# Antibody recognition of a Dabb family protein

The binder, an antibody Fv, covered a surface of a Dabb family protein built mostly from helices, with an adjoining loop and strand. Valines and isoleucines offered nonpolar footholds there, interspersed with positively charged side chains.

Target sequence: MIKHVVLLDLPKNYDEEELFNIMLGIEDLIQTIPGFTKFEHGPNRDFEGMSKAHAYGFICHFADEDTSRQYIVDPGHKAMGQRLVEMCNGGVKGITVIDLDLVAQKSV

Starting binder: VH: QVQLVQSGAEVKKPGSSVKVSCKASGYDLFYYLMSWVRQAPGQGLEWMGRIDLDDGDTNYAQKFQGRVTITADKSTSTAYMELSSLRSEDTAVYYCARGKVFLGFILYFEYWGQGTTVTVSS VL: QSVLTQPPSASGTPGQRVTISCSGSSSNIGRNDVNWYQQLPGTAPKLLIYDDNERARGVPDRFSGSKSGTSASLAISGLQSEDEADYYCAAWDSSTGDYVFGGGIKLTVL

Modelled complex:
């Protein structure tokens, strides 16, 4: 299971409607990419004050590495990603990507 | 390892076209754009455009719009650059180049072909 | 036509430090990372510095990059004869959607 975590450095006056439309566009890829099982997104509450400039983020849940590879080359993903670059402070530099390969889970 | 091997030198007459090939060996998912860069004798580097090797999407530098066509054959991992209406100032070494890509943006060129010399003369 | 401006030449003697400059605009260097390429005579360009100041694989630590505003610099300390080459800065230009190179600077080691 791969969790694809993306953190965004957005200007204070970013276009909230554009961001929401981009999130919908990425969510729609669940229907076209087998193994893309869940999509979550939201603002960073930054409770400990350690997040630097990352105001917003999203998480894609991929069944395996092959799903992640299909996502990377997907035209819909590239299109939504290009719109994110236009929004972010520093363009590409405003996007942080973390791919977590889950080794353990503990449930309550 | 990614290696880029280009077709051999060409001698062309003004007004004709040239098509240079670049075969990639070794695959890297994050290196899915192939660019073409030229260098006239004694001159600097000029980016001509690029192609997405996965979906065939192209983007050309404004200087070369209308004269350059970049194509790819996904089954052979080969890209092609065709330059039409050749003039003497198109005499140059033509390089293919690949590098790190993020969201369709070229970050840098890590891999370069050996270059293909194109000479345009009467 | 170079969008990024470099002086045409520079020189230094072995052991010295030399700095190679590159000037751009807010749409290229001011917004996007600067990369540096080394081209030895008769060879293809080679990636030297990426992301403003990161050394490519196998590049000695005597090469360093920096950026301030719309200008970038490549510094070479402990200059060696094999550093005699052409050096190009490059960056994405967000206004044109082109990858742009500087005009190149010929470094001579005397």
């Amino acid at each position: 299971m791969i969790k694809h975590v993306v953190l965004l450095d957005l200007p204070k006056n970013y276009d909230e409607e554009e961001l929401f439309n981009i999130m919908l566009g990425i969510e729609d890829l669940i229907q076209t990419i087998p193994g893309f099982t869940k999509f979550e997104h939201g603002p960073n509450r930054d409770f400990e004050g350690m997040s630097k400039a990352h105001a917003y983020g999203f998480i894609c849940h991929f069944a395996d590495e092959d799903t992640s590879r299909q996502y990377i080359v997907d035209p819909g993903h590239k299109a939504m990603g290009q719109r994110l670059v236009e929004m972010c402070n520093g363009g590409v530099k405003g996007i942080t990507v973390i791919d977590l390969d889950l080794v353990a889970q503990k449930s309550v | 390892q990614v290696q880029l091997v280009q077709s051999g030198a060409e001698v062309k007459k003004p007004g004709s076209s040239v098509k240079v090939s670049c075969k990639a060996s070794g695959y890297d998912l994050f290196y899915y754009l192939m660019s073409w860069v030229r260098q006239a004798p004694g001159q600097g580097l000029e980016w001509m455009g690029r192609i997405d090797l996965d979906d065939g999407d192209t983007n050309y530098a404004q200087k070369f719009q209308g004269r350059v066509t970049i194509t790819a054959d996904k089954s052979t991992s080969t890209a092609y650059m065709e330059l039409s209406s050749l003039r003497s100032e198109d005499t140059a070494v033509y390089y293919c180049a690949r590098g790190k890509v993020f969201l369709g943006f070229i970050l840098y060129f890590e891999y370069w072909g050996q270059g293909t010399t194109v000479t345009v003369s009467s | 036509q170079s969008v990024l401006t470099q002086p045409p030449s520079a020189s230094g003697t072995p052991g010295q430090r030399v700095t190679i400059s590159c000037s751009g605009s807010s749409s290229n260097i001011g917004r996007n990372d600067v990369n540096w390429y080394q081209q030895l005579p008769g060879t293809a360009p080679k990636l030297l510095i990426y992301d403003d100041n990161e050394r490519a694989r196998g590049v000695p630590d005597r090469f360093s990059g920096s950026k301030s505003g719309t200008s970038a610099s490549l510094a070479i300390s402990g200059l060696q004869s094999e550093d005699e080459a052409d050096y190009y800065c490059a960056a994405w230009d967000s206004s044109t959607g082109d990858y742009v190179f500087g005009g190149g600077i010929k470094l001579t080691v005397l």

All structures and binding effects were computed, and none was measured experimentally. The prefixes H: and L: mark the binder's heavy and light chains, each numbered sequentially; target residues have no prefix.

At the start, CDR-H1 lay against R69, I72 and V73, while CDR-H3 reached from H77 to the nonpolar cluster of V92, I95 and V97. Salt bridges joined H:D52 to K78, and L:D33 and L:D52 to K93. Each round altered the best design so far, called the parent.

## Round 1

The variant with H:L103I and L:D33S brought no predicted gain or loss. Isoleucine kept leucine's contacts with H77 and G81 and its backbone hydrogen bond to Q82, and also reached V85. Serine gave up the salt bridge to K93, but L:D51 formed one, possibly compensating. The parent was retained.

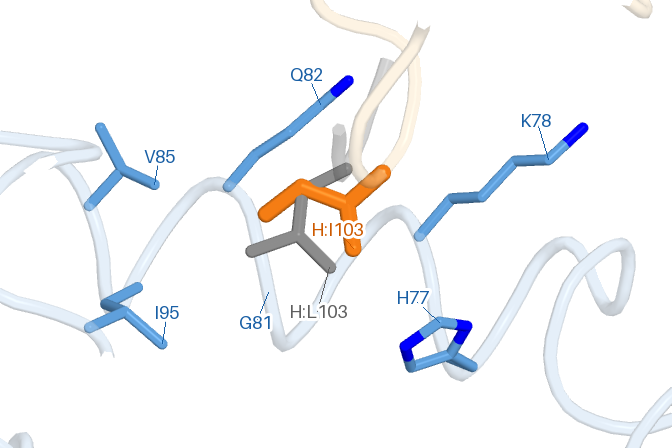
H:L103I is shown near H77, G81, Q82 and V85, with the old side chain gray, the new one orange and target residues blue. These views use one predicted model apiece and draw its polar contacts as dashes; the text goes by what most predictions agree on, which may be fewer bonds.

## Round 2

Together, H:F105K and L:D33Q were a predicted setback and were dropped. In the parent, phenylalanine lay against Q82, V85 and V92, and aspartate paired with K93. The variant could not be placed reliably. Putting a charge beside valines and removing a salt bridge were both plausible costs.

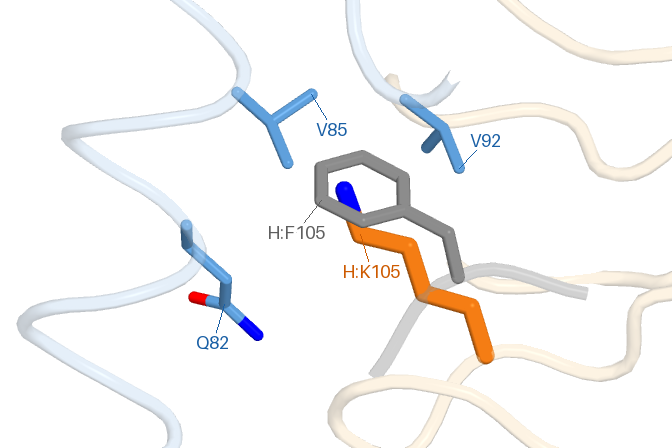
H:F105K is shown with Q82, V85 and V92.

## Round 3

Introduced into the parent, H:F30Y preserved predicted binding. Either ring rested on I72, and the added hydroxyl found no evident partner. Phenylalanine stayed.

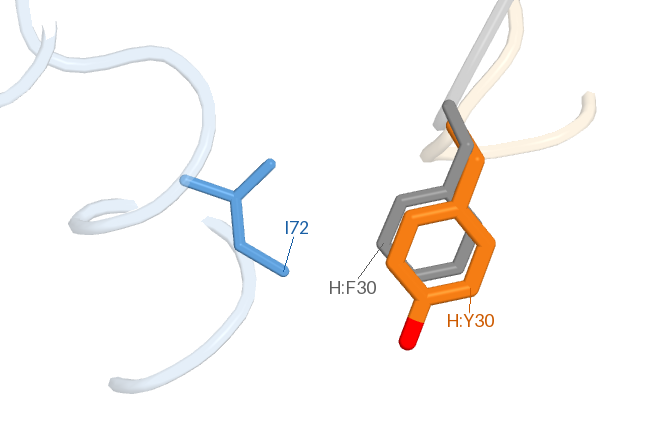
H:F30Y is shown beside I72.

## Round 4

The binder with H:L103G and H:F105Y was predicted to underperform the parent and was set aside. Its position on the target was uncertain. Glycine removed the side chain that had met H77 and G81 and may have loosened the loop, but this round could not separate the two changes.

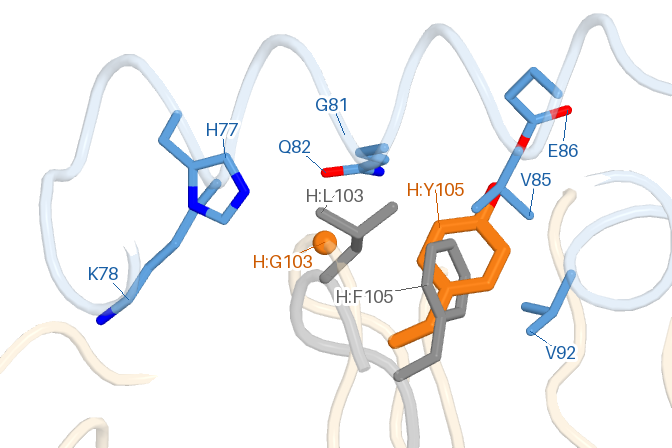
H:L103G and H:F105Y appear with H77, G81, Q82, V85 and V92.

## Round 5

Against the target, H:L29V was modelled to perform on par with the parent, which was kept. The shorter valine still touched I72 and V73 but no longer reached R69, suggesting that this packing contact contributed little.

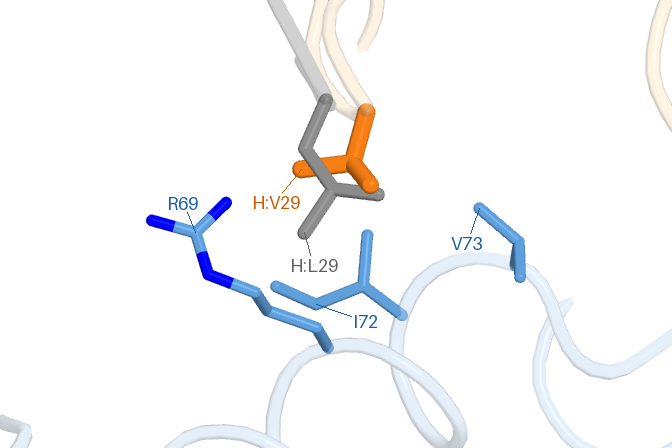
H:L29V is shown with R69, I72 and V73.

## Round 6

The H:F105Y variant was a keeper, predicted to bind better. Tyrosine met Q82, V85 and V92 just as phenylalanine had, so the contacts did not explain the gain. The result suggested that the loss in round 4 had depended on the glycine.

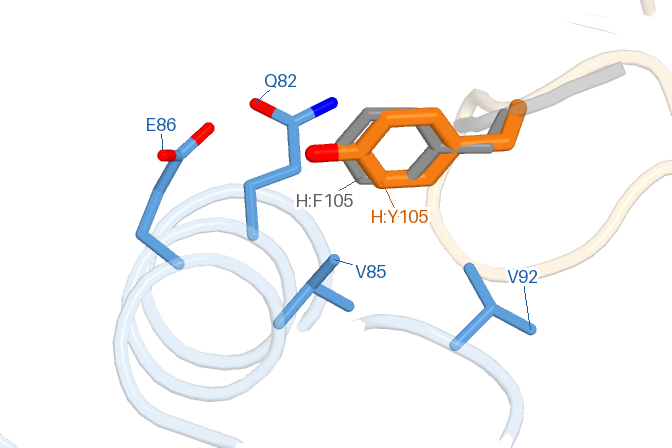
H:F105Y appears with Q82, V85, E86 and V92.

## Round 7

The pair H:D55Y and H:F102R amounted to a large predicted setback and was discarded. The aspartate had only grazed P75, whereas the phenylalanine had nestled against V92, I95 and V97. No dependable complex emerged. A charged arginine probably suited that nonpolar cluster poorly, although the tyrosine may have contributed.

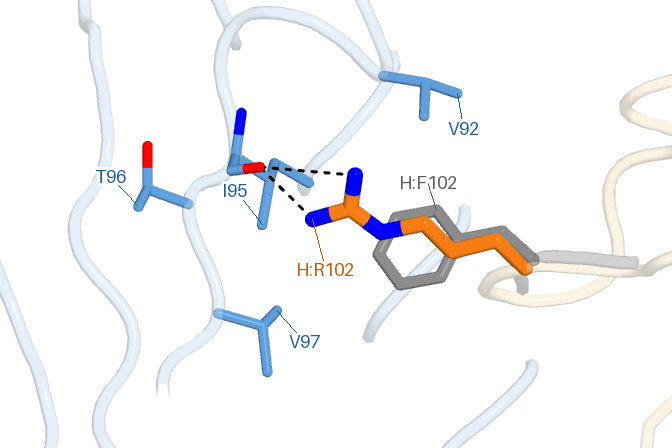
H:F102R is shown with V92, I95, T96 and V97.

## Round 8

Built into the parent, H:D54A and L:D52N tightened predicted binding, and both were carried forward. Alanine settled against V73, which the aspartate had only brushed. L:D52 had already lost its bridge to K93, and asparagine likewise made no lasting contact. Nearby, H:F30 replaced H:L29 against R69. A small nonpolar group beside V73 may have helped, but neither change was tested alone.

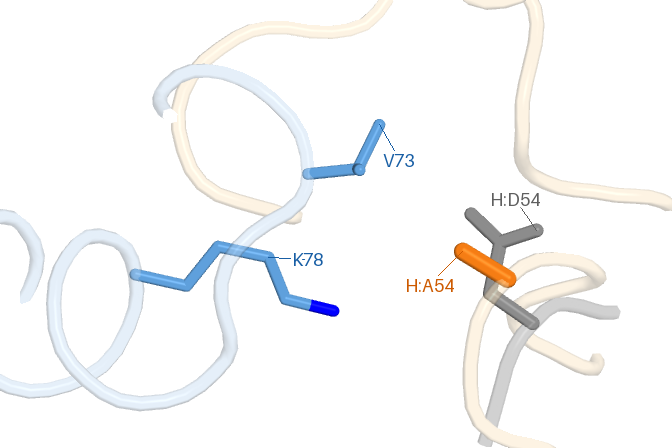
H:D54A appears with V73 and K78.

## Round 9

The binder with H:L103F fell far below the parent in predicted binding and was rejected. The ring kept leucine's contacts and added packing against Q82, while H:L107 took over from H:Y105 at V92. These contacts did not readily explain so large a loss; the extra bulk may have shifted the loop.

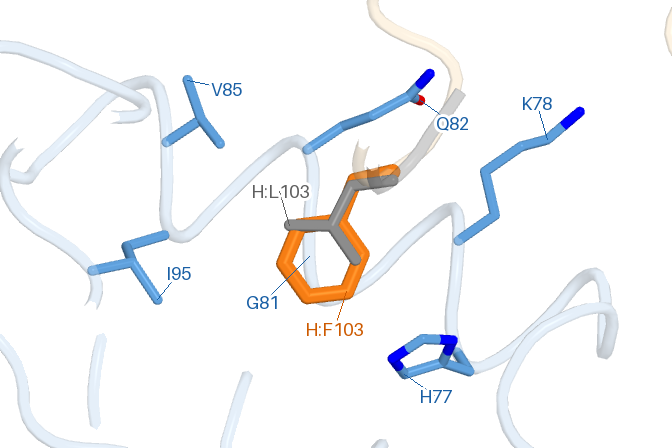
H:L103F is shown with H77, G81, Q82 and V85.

## Round 10

Against the target, H:L29D was computed to perform better than the parent and replaced it. Leucine no longer had a stable partner, whereas aspartate formed a salt bridge with R69. The gain plausibly came from exchanging an idle nonpolar group for a complementary charge.

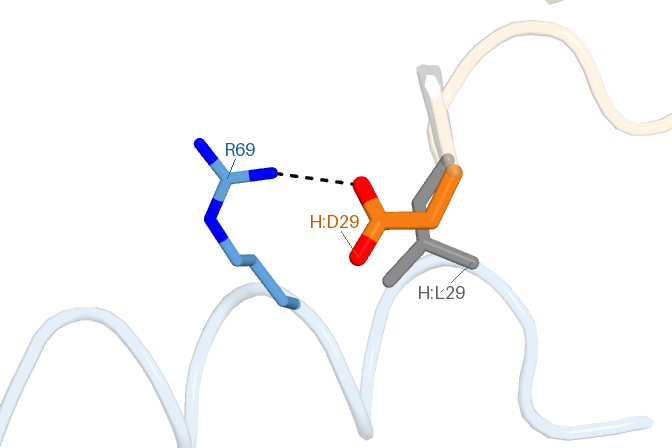
H:L29D appears beside R69.

## Round 11

The variant with H:F102W and L:D33G was one to drop, with far weaker predicted binding and no trustworthy placement. Tryptophan may have been too large for phenylalanine's seat on V92, I95 and V97, and glycine could not maintain the salt bridge to K93. Either or both could have been responsible.

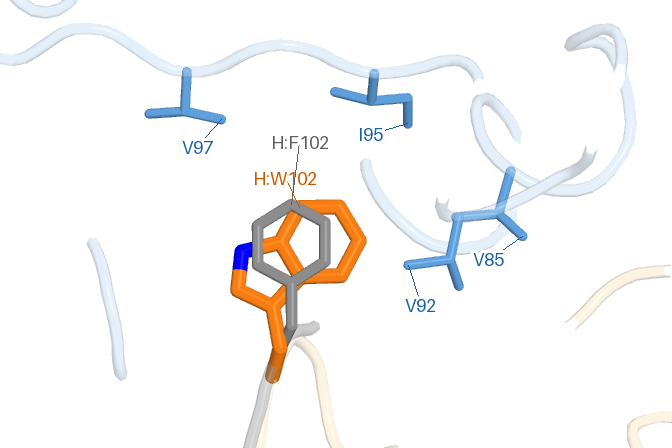
H:F102W is shown with V85, V92, I95 and V97.

## Round 12

Together, H:D52L and H:G104N were a predicted improvement and entered the parent. Leucine surrendered the salt bridge to K78, while asparagine hydrogen-bonded to that lysine from a position where glycine had scarcely touched it.

The neighbours also rearranged. H:F30 gained V73 and H:Y31 gained I72 and V73, while H:Y32 left V73 and K78 and H:L103 lost its backbone bond to Q82. The benefit could not be assigned to either change alone.

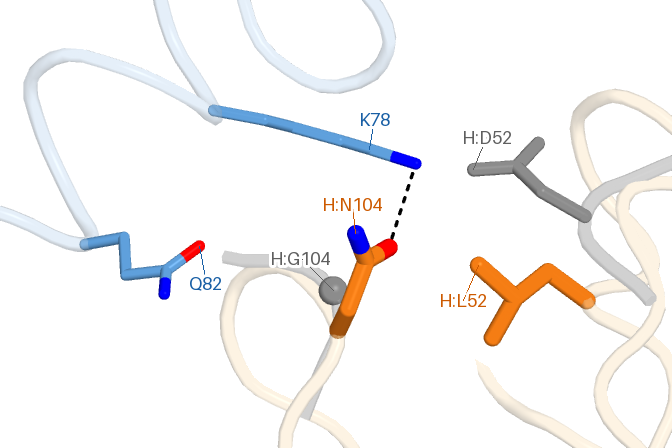
H:D52L and H:G104N appear with K78 and Q82.

## Round 13

Introduced into the parent, H:D29E and H:A54D loosened predicted binding and were not kept. H:D29 had by now lost its hold on R69, and glutamate found no steady partner either. Both alanine and aspartate at H:54 merely skimmed V73, but H:F30 lost its contact with that valine, hinting at an indirect cost.

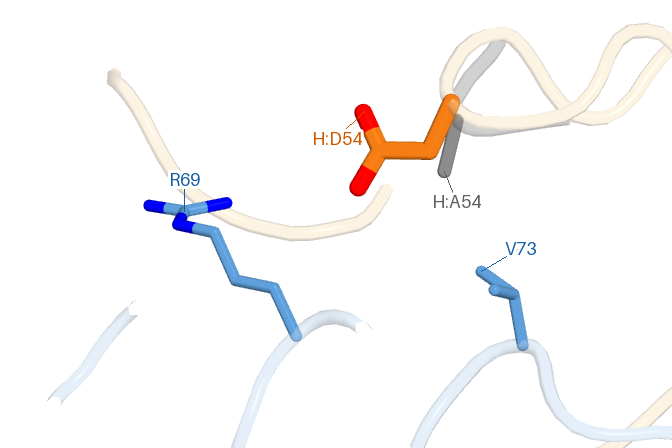
H:A54D is shown with R69 and V73.

## Round 14

The binder with H:F30Y was predicted to underperform the parent, so phenylalanine remained. It now lay against R69, I72 and V73, and tyrosine held none of them steadily. The same change had been neutral in round 3, when the ring met only I72. The hydroxyl was probably harder to accommodate once the ring was more fully engaged.

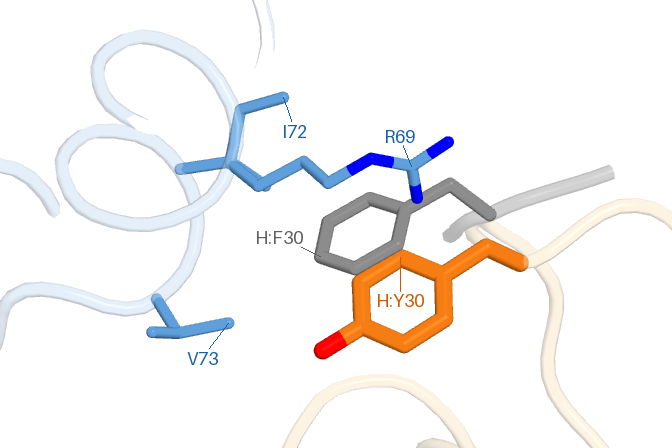
H:F30Y appears with R69, I72 and V73.

## Round 15

The variant with H:Y31W and H:A54N was modelled to perform worse than the parent and was discarded. Tyrosine had covered I72 and V73 and hydrogen-bonded to K78; tryptophan, larger and lacking the hydroxyl, made no lasting contact. Asparagine did reach V73, but H:F30 lost I72 and V73, and H:L103 lost H77, suggesting a wider disturbance from the pair.

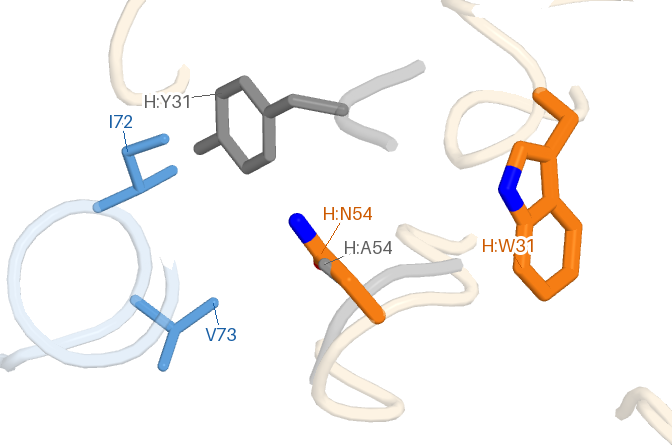
H:Y31W and H:A54N are shown near I72 and V73, with the old binder laid onto the new pose.

## Round 16

The H:L103V variant was predicted to bind worse and was dropped. Valine kept G81 but exchanged H77 for K78. Although H:F102 gained V85, the hydrogen bonds from H:Y31 and H:N104 to K78 disappeared, as did the bridge from L:D33 to K93. With the earlier rounds, this suggested that a side chain of about leucine's size seated the loop best.

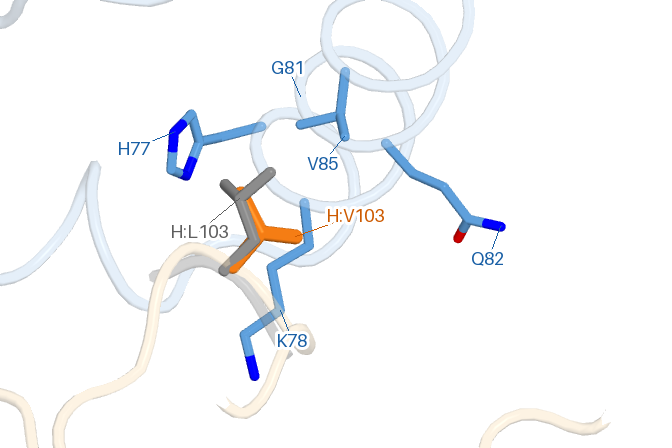
H:L103V appears with H77, K78 and G81.

## Round 17

In combination, H:Y105T and H:L107V were a large predicted setback, and the parent stood. Threonine kept V92 but lost V85, while valine gave up leucine's glancing contact with V92. H:Y31 also lost V73 and its bond to K78, and H:L103 lost H77. Shrinking both side chains may have left the loop poorly supported.

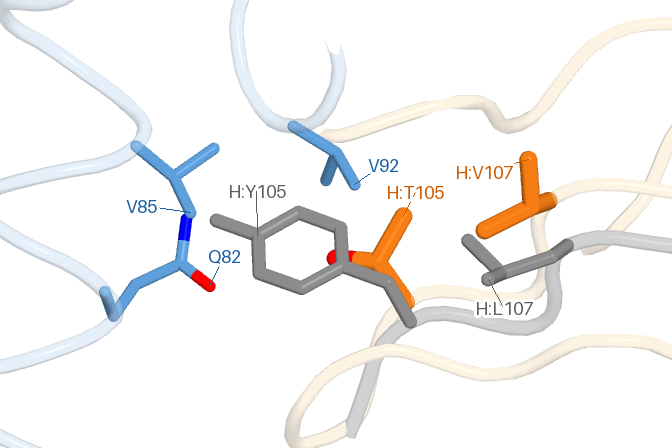
H:Y105T and H:L107V are shown with Q82, V85 and V92.

## The resulting design

The best design came from round 12 and carried H:L29D, H:D52L, H:D54A, H:G104N, H:F105Y and L:D52N. It was predicted to bind far better than the starting binder, and its interface was modelled with confidence.

Final binder: VH: QVQLVQSGAEVKKPGSSVKVSCKASGYDDFYYLMSWVRQAPGQGLEWMGRILLADGDTNYAQKFQGRVTITADKSTSTAYMELSSLRSEDTAVYYCARGKVFLNYILYFEYWGQGTTVTVSS VL: QSVLTQPPSASGTPGQRVTISCSGSSSNIGRNDVNWYQQLPGTAPKLLIYDNNERARGVPDRFSGSKSGTSASLAISGLQSEDEADYYCAAWDSSTGDYVFGGGIKLTVL

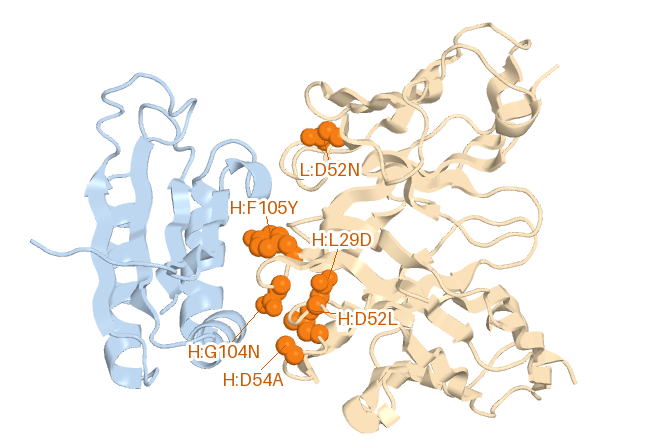
The whole final complex is shown with the target pale blue, the binder pale orange and side chains that differ from the start as orange spheres.

## What the target asked of a binder

The predictions favored nonpolar packing by CDR-H3: phenylalanine at H:102 against V92, I95 and V97, a leucine-sized aliphatic group at H:103 against H77 and G81, and tyrosine at H:105 over V85 and V92. In CDR-H1, they favored H:F30 and H:Y31 across I72 and V73, with a small alanine nearby at H:54.

Polar partners met the lysines. K78 made hydrogen bonds with H:Y31 and H:N104 and a salt bridge with H:D55, while K93 paired with L:D33. Aspartate at H:29 was favored when introduced, although its bridge to R69 did not persist.

Single changes argued against phenylalanine or valine at H:103, and against tyrosine at H:30 once that ring was fully engaged. Less certainly, because the changes came in pairs, the predictions disfavored positive charge at H:102 or H:105, tryptophan at H:31 or H:102, glycine at H:103, a return to aspartate at H:54, and smaller side chains at H:105 and H:107.